# Designing a minibinder against a CheX-like protein from Sorangium

The target is a chemotaxis phosphatase CheX-like domain-containing protein from Sorangium, and the sequence used here may be just one domain of it.

Target sequence: MRTIDVLVQGATVELFHFYGVAIAPADIGESRDEALVHSDPVSTVEFSAPGFSGLLALSAHPGVFRAMTGLPPALDSVDDWMREVVNQLMGKVKSRLARFQIALHAELPQLRRASDVARRYRGSKQQFCYAFRTLKGEVVVTLGGDFDESSLVFSNSSPLPLDGKVILF

The site runs along the target's N-terminal helix and the loop after it, taking in parts of a neighbouring helix and strand. The binder has 65 residues and three helices.

Starting binder sequence: MEKYLFYEIFGGDSEKFWEYFKSLVKENSKKFKKLEKNPDLSEEEKQKLALKAAKDFLKEVDKII

Modelled complex:
């Protein structure tokens, strides 16, 4: 599941960096039990595509959301920020997946209890947990579902021409 | 073809790719921890340096995917 790690960690750092939050993925040795990684509430997006369907979940210390700049000014609660941020995170993941010719459908973001997310993940084939450090607290992103990474690597790769040039192997 | 660029760097060896990515994450995490704990840096200086480190991490990720 190495491609998924690059996609999710890259999308998360990109998103928070865009909003002025310095963020770094946690060391591999800092992994946590999935049942213990989220605090209530958790913001989530359900998503679906052939070979790539599941639930994306995000939680963070409230200070992280308060440190973000450029969020829509009509959003004035942590709950609204959590929904908007996970929605945009899903958008970044979707954009990175487009390189593999995967058209991902995403549902509207929802707040859920951490226990409901854990229950949903117990029913999924795979689960991933990504912790991040910021100067204002921790961010946790999880992904649980049915993922066929071999389809991402072997059958749906797309070229990325550099300055209009094509690089062939 | 950009997927093939990642294979060019690592010779199509997914284990070498995984080890490189893990080392990238580890070095970035180590850099961040040093910045966070540095008593000689103001909060503004920590934020500026940590934002630069995050940008550098993204540049490395974008070479891969």
């Amino acid at each position: 599941m190495r491609t998924i790690d690059v996609l999710v960690q890259g999308a998360t750092v990109e998103l928070f960096h865009f909003y002025g939050v310095a963020i770094a993925p946690a060391d591999i040795g800092e992994s946590r039990d999935e049942a213990l990684v989220h605090s209530d509430p958790v913001s989530t997006v359900e998503f679906s595509a052939p070979g790539f369907s599941g639930l994306l979940a995000l939680s963070a210390h409230p200070g992280v959301f308060r440190a973000m700049t450029g969020l829509p000014p009509a959003l004035d609660s942590v709950d609204d920020w959590m929904r908007e941020v996970v929605n945009q995170l899903m958008g970044k993941v979707k954009s990175r997946l487009a390189r593999f010719q995967i058209a991902l459908h995403a549902e509207l973001p929802q707040l859920r209890r951490a226990s409901d997310v854990a229950r949903r993940y117990r029913g999924s084939k795979q689960q991933f947990c990504y912790a991040f450090r910021t100067l204002k607290g921790e961010v946790v992103v999880t992904l649980g579902g049915d993922f066929d990474e071999s389809s991402l690597v072997f059958s749906n790769s797309s070229p990325l021409p550099l300055d209009g040039k094509v690089i062939l192997f | 073809m950009e997927k093939y660029l990642f294979y060019e760097i690592f010779g199509g060896d997914s284990e070498k790719f995984w080890e490189y990515f893990k080392s990238l994450v580890k070095e970035n995490s180590k850099k961040f921890k040093k910045l966070e704990k540095n008593p000689d840096l103001s909060e503004e200086e920590k934020q500026k340096l940590a934002l630069k480190a995050a940008k550098d991490f993204l540049k490395e990720v974008d070479k891969i995917i």

All structures and binding outcomes described here are model predictions, not experimental measurements. Each round makes substitutions in the reference, meaning the best design so far, and is compared with it.

## Round 1: E2I, F17A, S29W

In the starting binder, Glu2 grazes target Leu160, Phe17 rests on target Val6, and Ser29 brushes target Pro25 and Asp27. The predicted outcome is a gain of affinity, and this variant becomes the reference.

The binder shifts, with Trp29 lying against target Pro25, Ala26, Asp27 and Arg133. Its Ile2 makes only marginal contact and Ala17 has no steady partner. The broad indole may help by covering a loop that serine hardly reaches, but its contribution is not isolated.

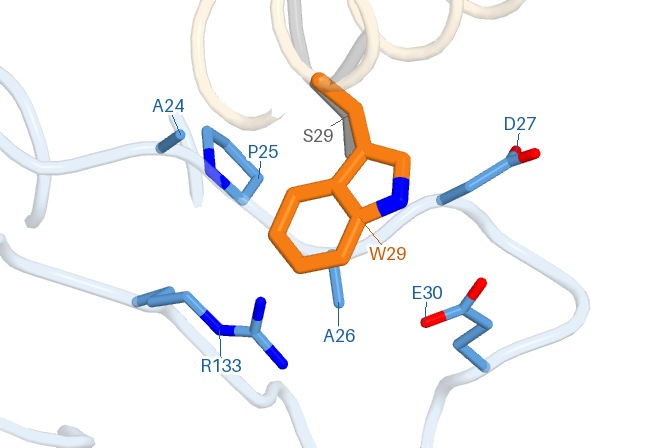
S29W beside target Pro25, Ala26, Asp27 and Arg133, with the old side chain gray, the new one orange and target residues blue. Only one of the repeated predictions is pictured each time, with dashes for its possible hydrogen bonds; only those that persist from model to model count as bonds in the text.

## Round 2: F32I, E43I

Binder Phe32 sits against target Ala24, Arg133, Thr134 and Leu135, while binder Glu43 has no steady contact. The modelled hold on the target is far looser, so the reference stays.

The variant cannot be placed with confidence. Since position 43 lies away from the interface, F32I is the likelier cause: a branched isoleucine may not cover this patch as a flat ring does.

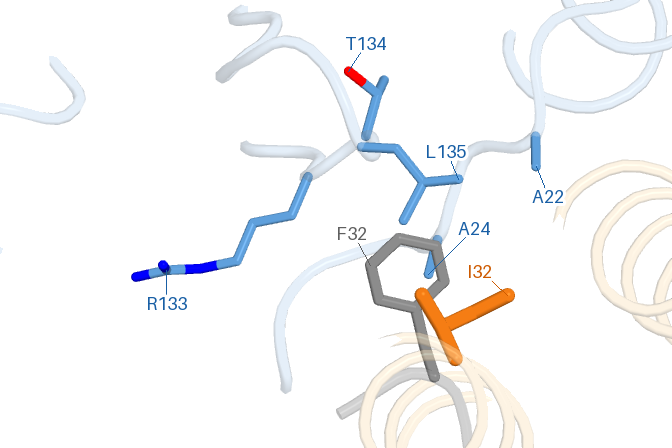
F32I with target Ala24, Arg133, Thr134 and Leu135.

## Round 3: A50N, I65V

Binder Ala50 just reaches target Ala22, and the binder's last residue, Ile65, nestles against target Val6 and Leu7. The outcome for predicted binding is a large decline, and neither substitution is kept.

The binder adopts a different pose, in which Asn50 only skims target Gly20 and Val65 skims target Arg99. Shortening a hydrophobic anchor or putting an amide beside a nonpolar loop could each be responsible.

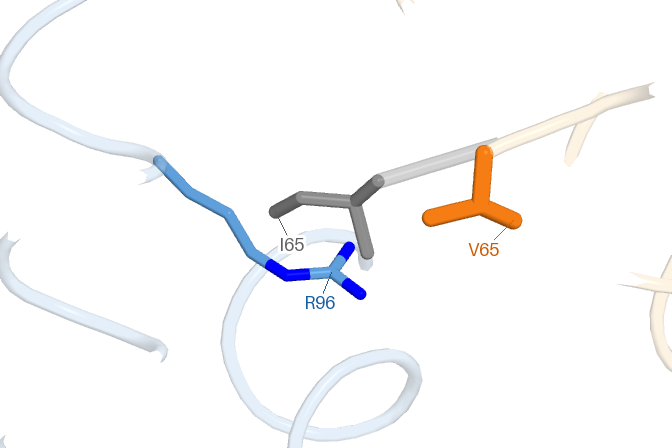
I65V near target Arg96, with the old binder laid onto the new pose.

## Round 4: I2K, E43D, L51I

Binder Ile2 grazes target Phe100 and Leu160, and binder Glu43 has no regular partner. Binder Leu51 lies along target Gly20, Val21 and Ala22, with a backbone hydrogen bond to His17. Predicted affinity is essentially unchanged, and the reference stands.

Ile51 still meets target Gly20 and Ala22, though the hydrogen bond is gone. Lys2 brushes target Ile167 and Phe169, Asp43 stays clear, and binder Lys33 gains a salt bridge to target Glu30. Position 51 appears to accept either aliphatic isomer.

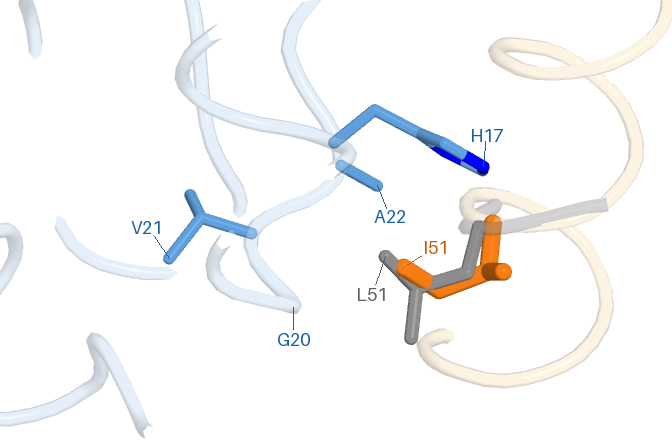
L51I with target His17, Gly20, Val21 and Ala22.

## Round 5: F57L, L58E

Binder Phe57 contacts target Val13 and Pro25, while binder Leu58 leans on target Val13, Glu14 and His17. The computed hold becomes much looser, and the pair is dropped.

No reliable pose emerges. Glutamate plausibly does harm by bringing negative charge beside the target's nonpolar Val13 and acidic Glu14, and losing the ring at binder position 57 may add to that.

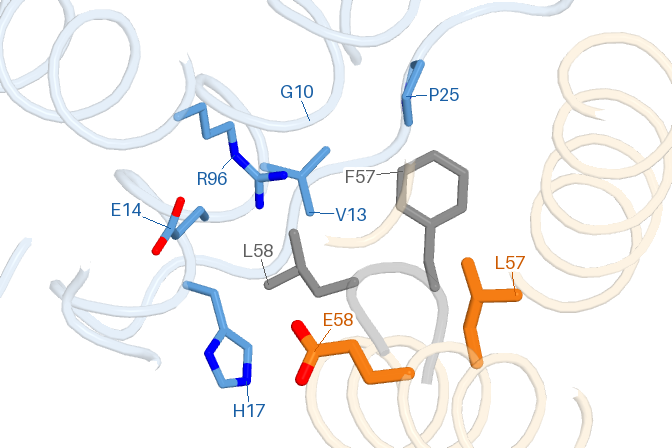
L58E and F57L laid onto the earlier design's pose, with target Val13, Glu14, His17 and Pro25.

## Round 6: F21M, F32S

Binder Phe21 lies across target Asp5, Val6 and Gln9, and binder Phe32 covers target Ala24 and the strand from Arg133 to Leu135. Predicted binding declines, leaving the reference in place.

In a different pose, Met21 meets target Gly10, while Ser32 scarcely reaches target Ala22 and Leu135. Removing two rings probably takes away surfaces that seat the second helix, though their effects cannot be separated.

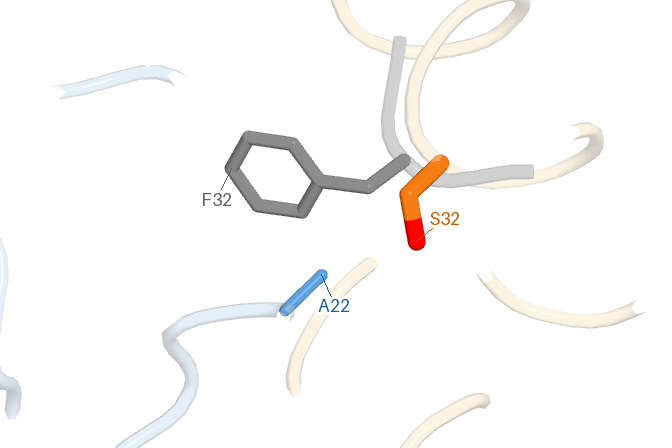
F32S near target Ala22, with the old binder laid onto the new pose.

## Round 7: M1W, L58W

Binder Met1 lightly touches target Leu160, and binder Leu58 fits against target Val13, Glu14 and His17. The prediction is a large loss of affinity, so both substitutions are discarded.

The complex has no dependable arrangement. Tryptophan may be too bulky where leucine meets the target helix. Together with round 5, this suggests that both size and nonpolar character matter at position 58.

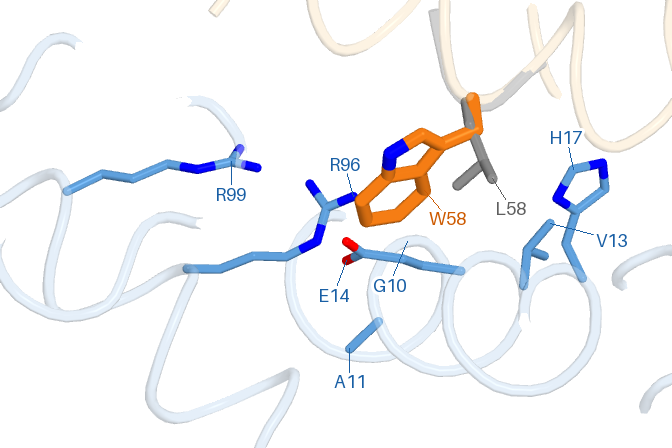
L58W laid onto the earlier design's pose, with target Gly10, Val13, Glu14 and His17.

## Round 8: K3S, D62Y

Binder Lys3 has no lasting contact, whereas binder Asp62 forms a salt bridge with target Arg96. The modelled grip is far looser, and the reference is retained.

The binder docks differently, with Ser3 grazing target Leu7 and Arg96 and Tyr62 finding no steady partner. Loss of the charge pair is the likeliest explanation, as neutral tyrosine cannot stand in for a carboxylate.

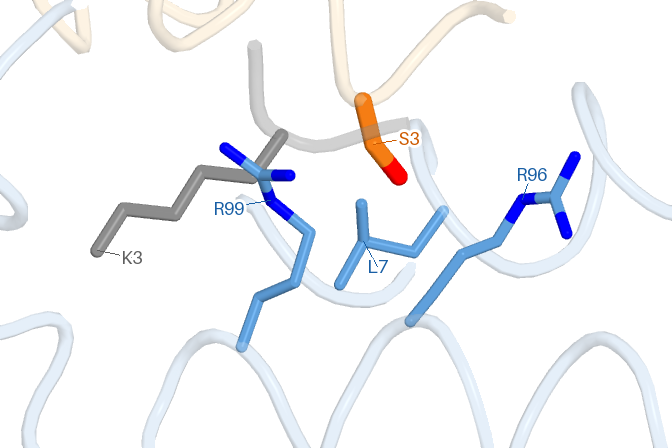
K3S near target Leu7, Arg96 and Arg99, with the old binder laid onto the new pose.

## Round 9: F32L, E36S, A50V

Binder Phe32 and Glu36 both rest on target Leu135. The ring also meets target Ala24, Arg133 and Thr134, and the glutamate forms a salt bridge with Arg133. Binder Ala50 skims target Ala22. The outcome is a steep decline in predicted binding, and nothing carries forward.

The pose shifts: Leu32 moves to target Pro25, Ser36 only brushes target Ala24 and Arg133, and Val50 settles on target Ala22. Giving up both the ring and the salt bridge probably releases the target strand.

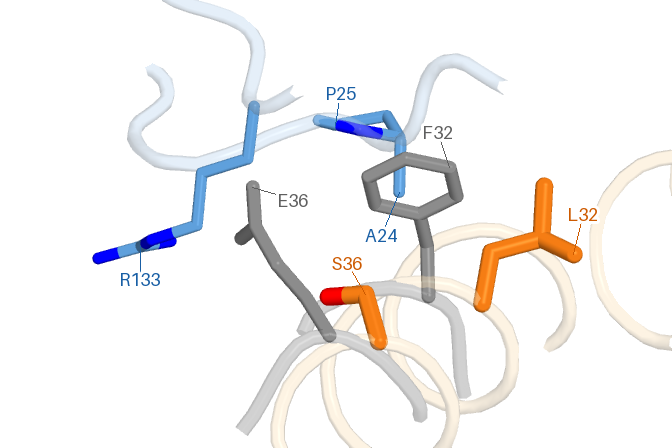
F32L and E36S near target Ala24, Pro25 and Arg133, with the old binder laid onto the new pose.

## Round 10: S14K, W18M

Binder Ser14 has no steady contact, and binder Trp18 presses on target Arg2, Asp5 and Val6. The predicted outcome is a gain of affinity, making this variant the new reference.

Lys14 forms a salt bridge with target Glu149, hydrogen-bonds to Thr3 and lies against Phe154. Met18 fits along target Met1, Arg2, Thr3 and Val6. As the pose shifts, binder Met1, Ile2 and Tyr4 pick up target Ser157, Pro161 and Arg99 respectively, while binder Glu15 loses its salt bridge to target Arg2. Lysine's reach and charge may supply the gain, with flexible methionine perhaps easing the shift.

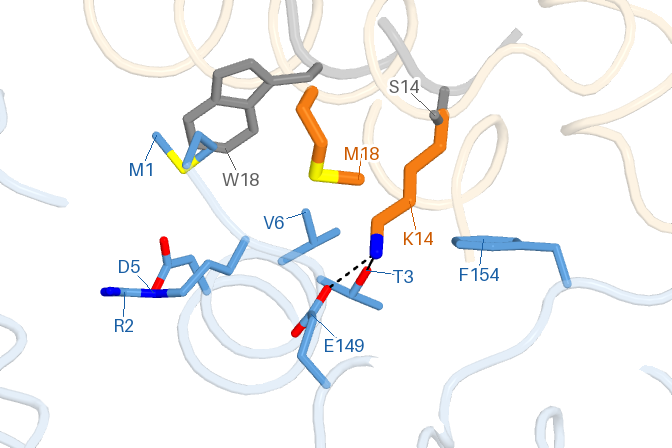
W18M and S14K with target Met1, Arg2, Thr3, Val6, Glu149 and Phe154.

## Round 11: F21H, A50G

Binder Phe21 now touches target Met1, Asp5, Val6 and Gln9, while binder Ala50 still grazes target Ala22. The computed hold is neither appreciably tighter nor looser, so the reference remains.

His21 keeps contact with target Met1 and Val6 and hydrogen-bonds to Gln9, while Gly50 stays marginal. A smaller polar ring seems acceptable here, perhaps because the hydrogen bond offsets reduced packing.

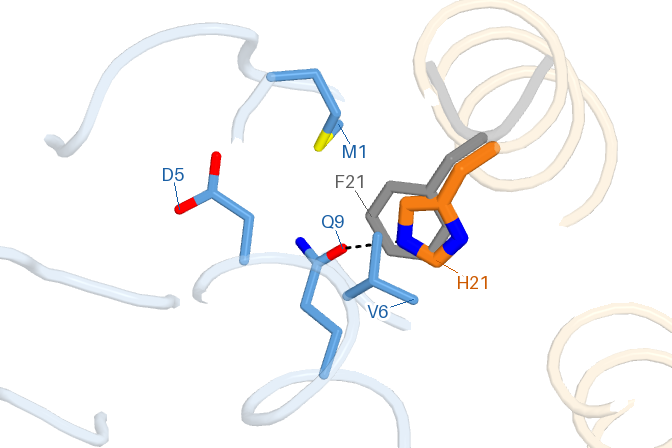
F21H with target Met1, Asp5, Val6 and Gln9.

## Round 12: M1R, F6I, K33Y

Binder Met1 lies on target Ser157 and Ser158, binder Phe6 meets target Phe154, and binder Lys33 forms a salt bridge with target Glu30. Binding is predicted to decline, and the variant is set aside.

Ile6 still reaches target Phe154, but binder Arg1 and Tyr33 have no steady partners. Binder Ile2 and Tyr4 also lose contacts with the target's C-terminal loop. The missing salt bridge, the weakened loop contact or both could account for the result.

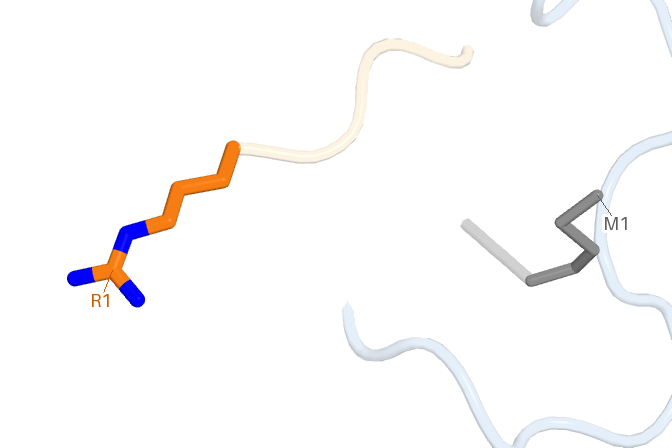
M1R with the old binder laid onto the new pose and no target residue near enough to draw.

## Round 13: W29S, A50L

Binder Trp29 spans target Pro25, Ala26, Asp27, Glu30 and Arg133, with a hydrogen bond to Glu30. Binder Ala50 sits just within reach of target Ala22. Predicted affinity shows no real change, and the reference is kept.

Ser29 only skims the loop, but Leu50 reaches target Leu135 and binder Phe32 adds target Ile23. Either this new packing compensates for the indole, or tryptophan matters less than its contacts in round 1 suggest.

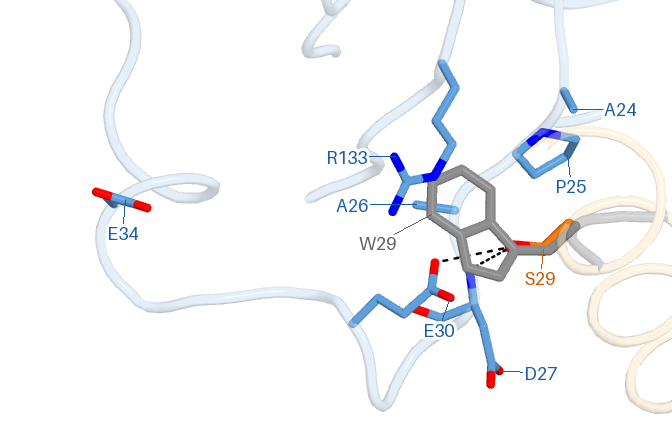
W29S with target Pro25, Ala26, Asp27, Glu30 and Arg133.

## Round 14: L51Y, L58R

Binder Leu51 covers target Gly20 through Ala22 and makes a backbone hydrogen bond to His17. Binder Leu58 contacts target Val13, Glu14 and His17. The modelled hold is looser, so both leucines stay.

Tyr51 remains well engaged, touching target His17, Gly20 and Ala22 and hydrogen-bonding to the His17 backbone. Arg58 retains only target Glu14, without a salt bridge. Lost nonpolar packing at position 58 is the more likely cause, consistent with rounds 5 and 7.

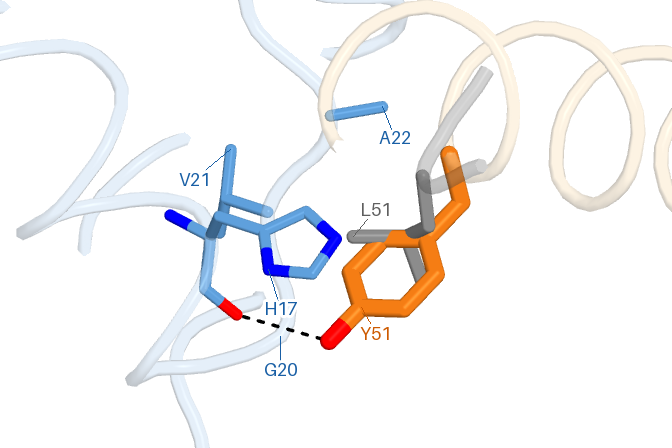
L51Y with target His17, Gly20, Val21 and Ala22.

## Round 15: K22M, I65Y

Binder Lys22 touches target Met1. Binder Ile65 tucks among target Val6, Leu7, Phe100 and Phe154, with a backbone hydrogen bond to Arg99. The outcome for predicted binding is a decline, and neither substitution is adopted.

Met22 keeps the same partner. Tyr65 contacts target Val6, Leu7, Arg99 and Phe100 and hydrogen-bonds to Arg96, but gives up Phe154 and the backbone bond. The contacts do not clearly explain the decline, although isoleucine may fit this hollow better than either tyrosine or valine.

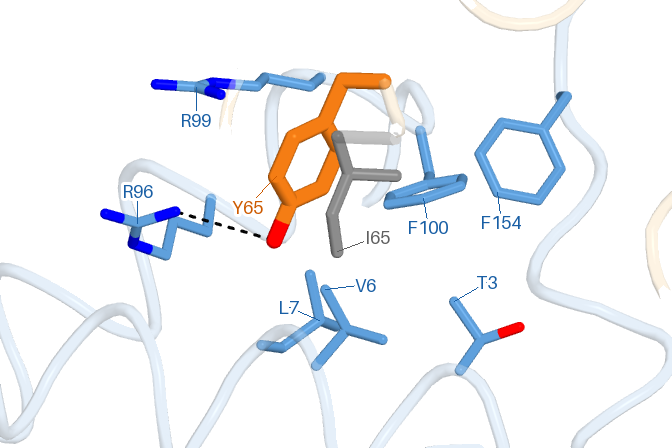
I65Y with target Val6, Leu7, Arg96, Arg99, Phe100 and Phe154.

## Round 16: F32K, E36R

Binder Phe32 covers target Ala24 and Arg133 through Leu135, while binder Glu36 pairs with target Arg133 and touches Leu135. The predicted outcome is a large loss of affinity, and the reference is unchanged.

No trustworthy pose is found. Two added positive charges probably repel target Arg133, on top of the loss of the ring and the salt bridge.

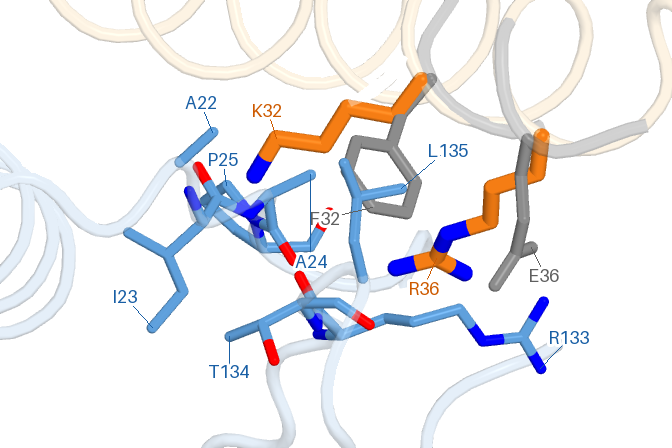
F32K and E36R laid onto the earlier design's pose, with target Ala24, Arg133, Thr134 and Leu135.

## The resulting design

The best design overall comes from round 10 and carries E2I, S14K, F17A, W18M and S29W. It is predicted to bind far better than the starting design, and its interface is modelled with confidence.

Final binder sequence: MIKYLFYEIFGGDKEKAMEYFKSLVKENWKKFKKLEKNPDLSEEEKQKLALKAAKDFLKEVDKII

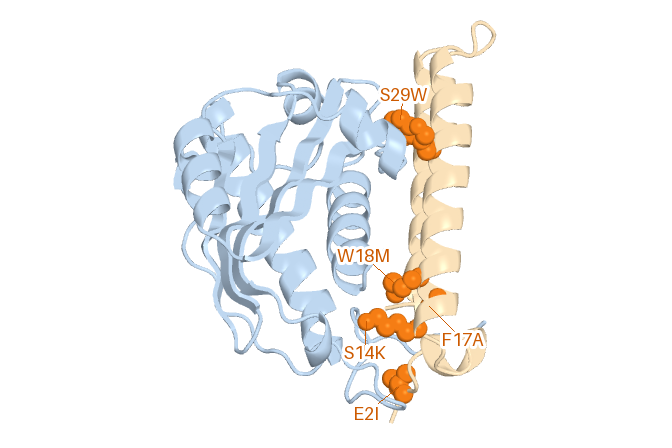
The whole final complex, with the target pale blue, the binder pale orange and side chains that differ from the start as orange spheres.

## What this target wants from a binder

The predictions favor a set of well-fitted hydrophobic anchors, although substitutions always come in groups, so each position's role is inferred. These are binder Phe32 on the target strand around Leu135, binder Phe57 and Leu58 around target Val13, and binder Ile65 among target Val6, Leu7 and Phe100. Position 32 appears to want a ring, and positions 58 and 65 a medium-sized aliphatic side chain.

Around these anchors, the predictions favor complementary charges: binder Lys14, Lys33, Glu36 and Asp62 facing target Glu149, Glu30, Arg133 and Arg96 respectively. Within the binder, Met18 is favored alongside Lys14, and there is some latitude for histidine at 21, isoleucine at 51, or serine at 29 combined with leucine at 50.

The predictions argue against removing the ring at binder position 32, placing charge or extra bulk at 58, resizing the side chain at 65, or giving up the acidic residues that face target Arg96 and Arg133.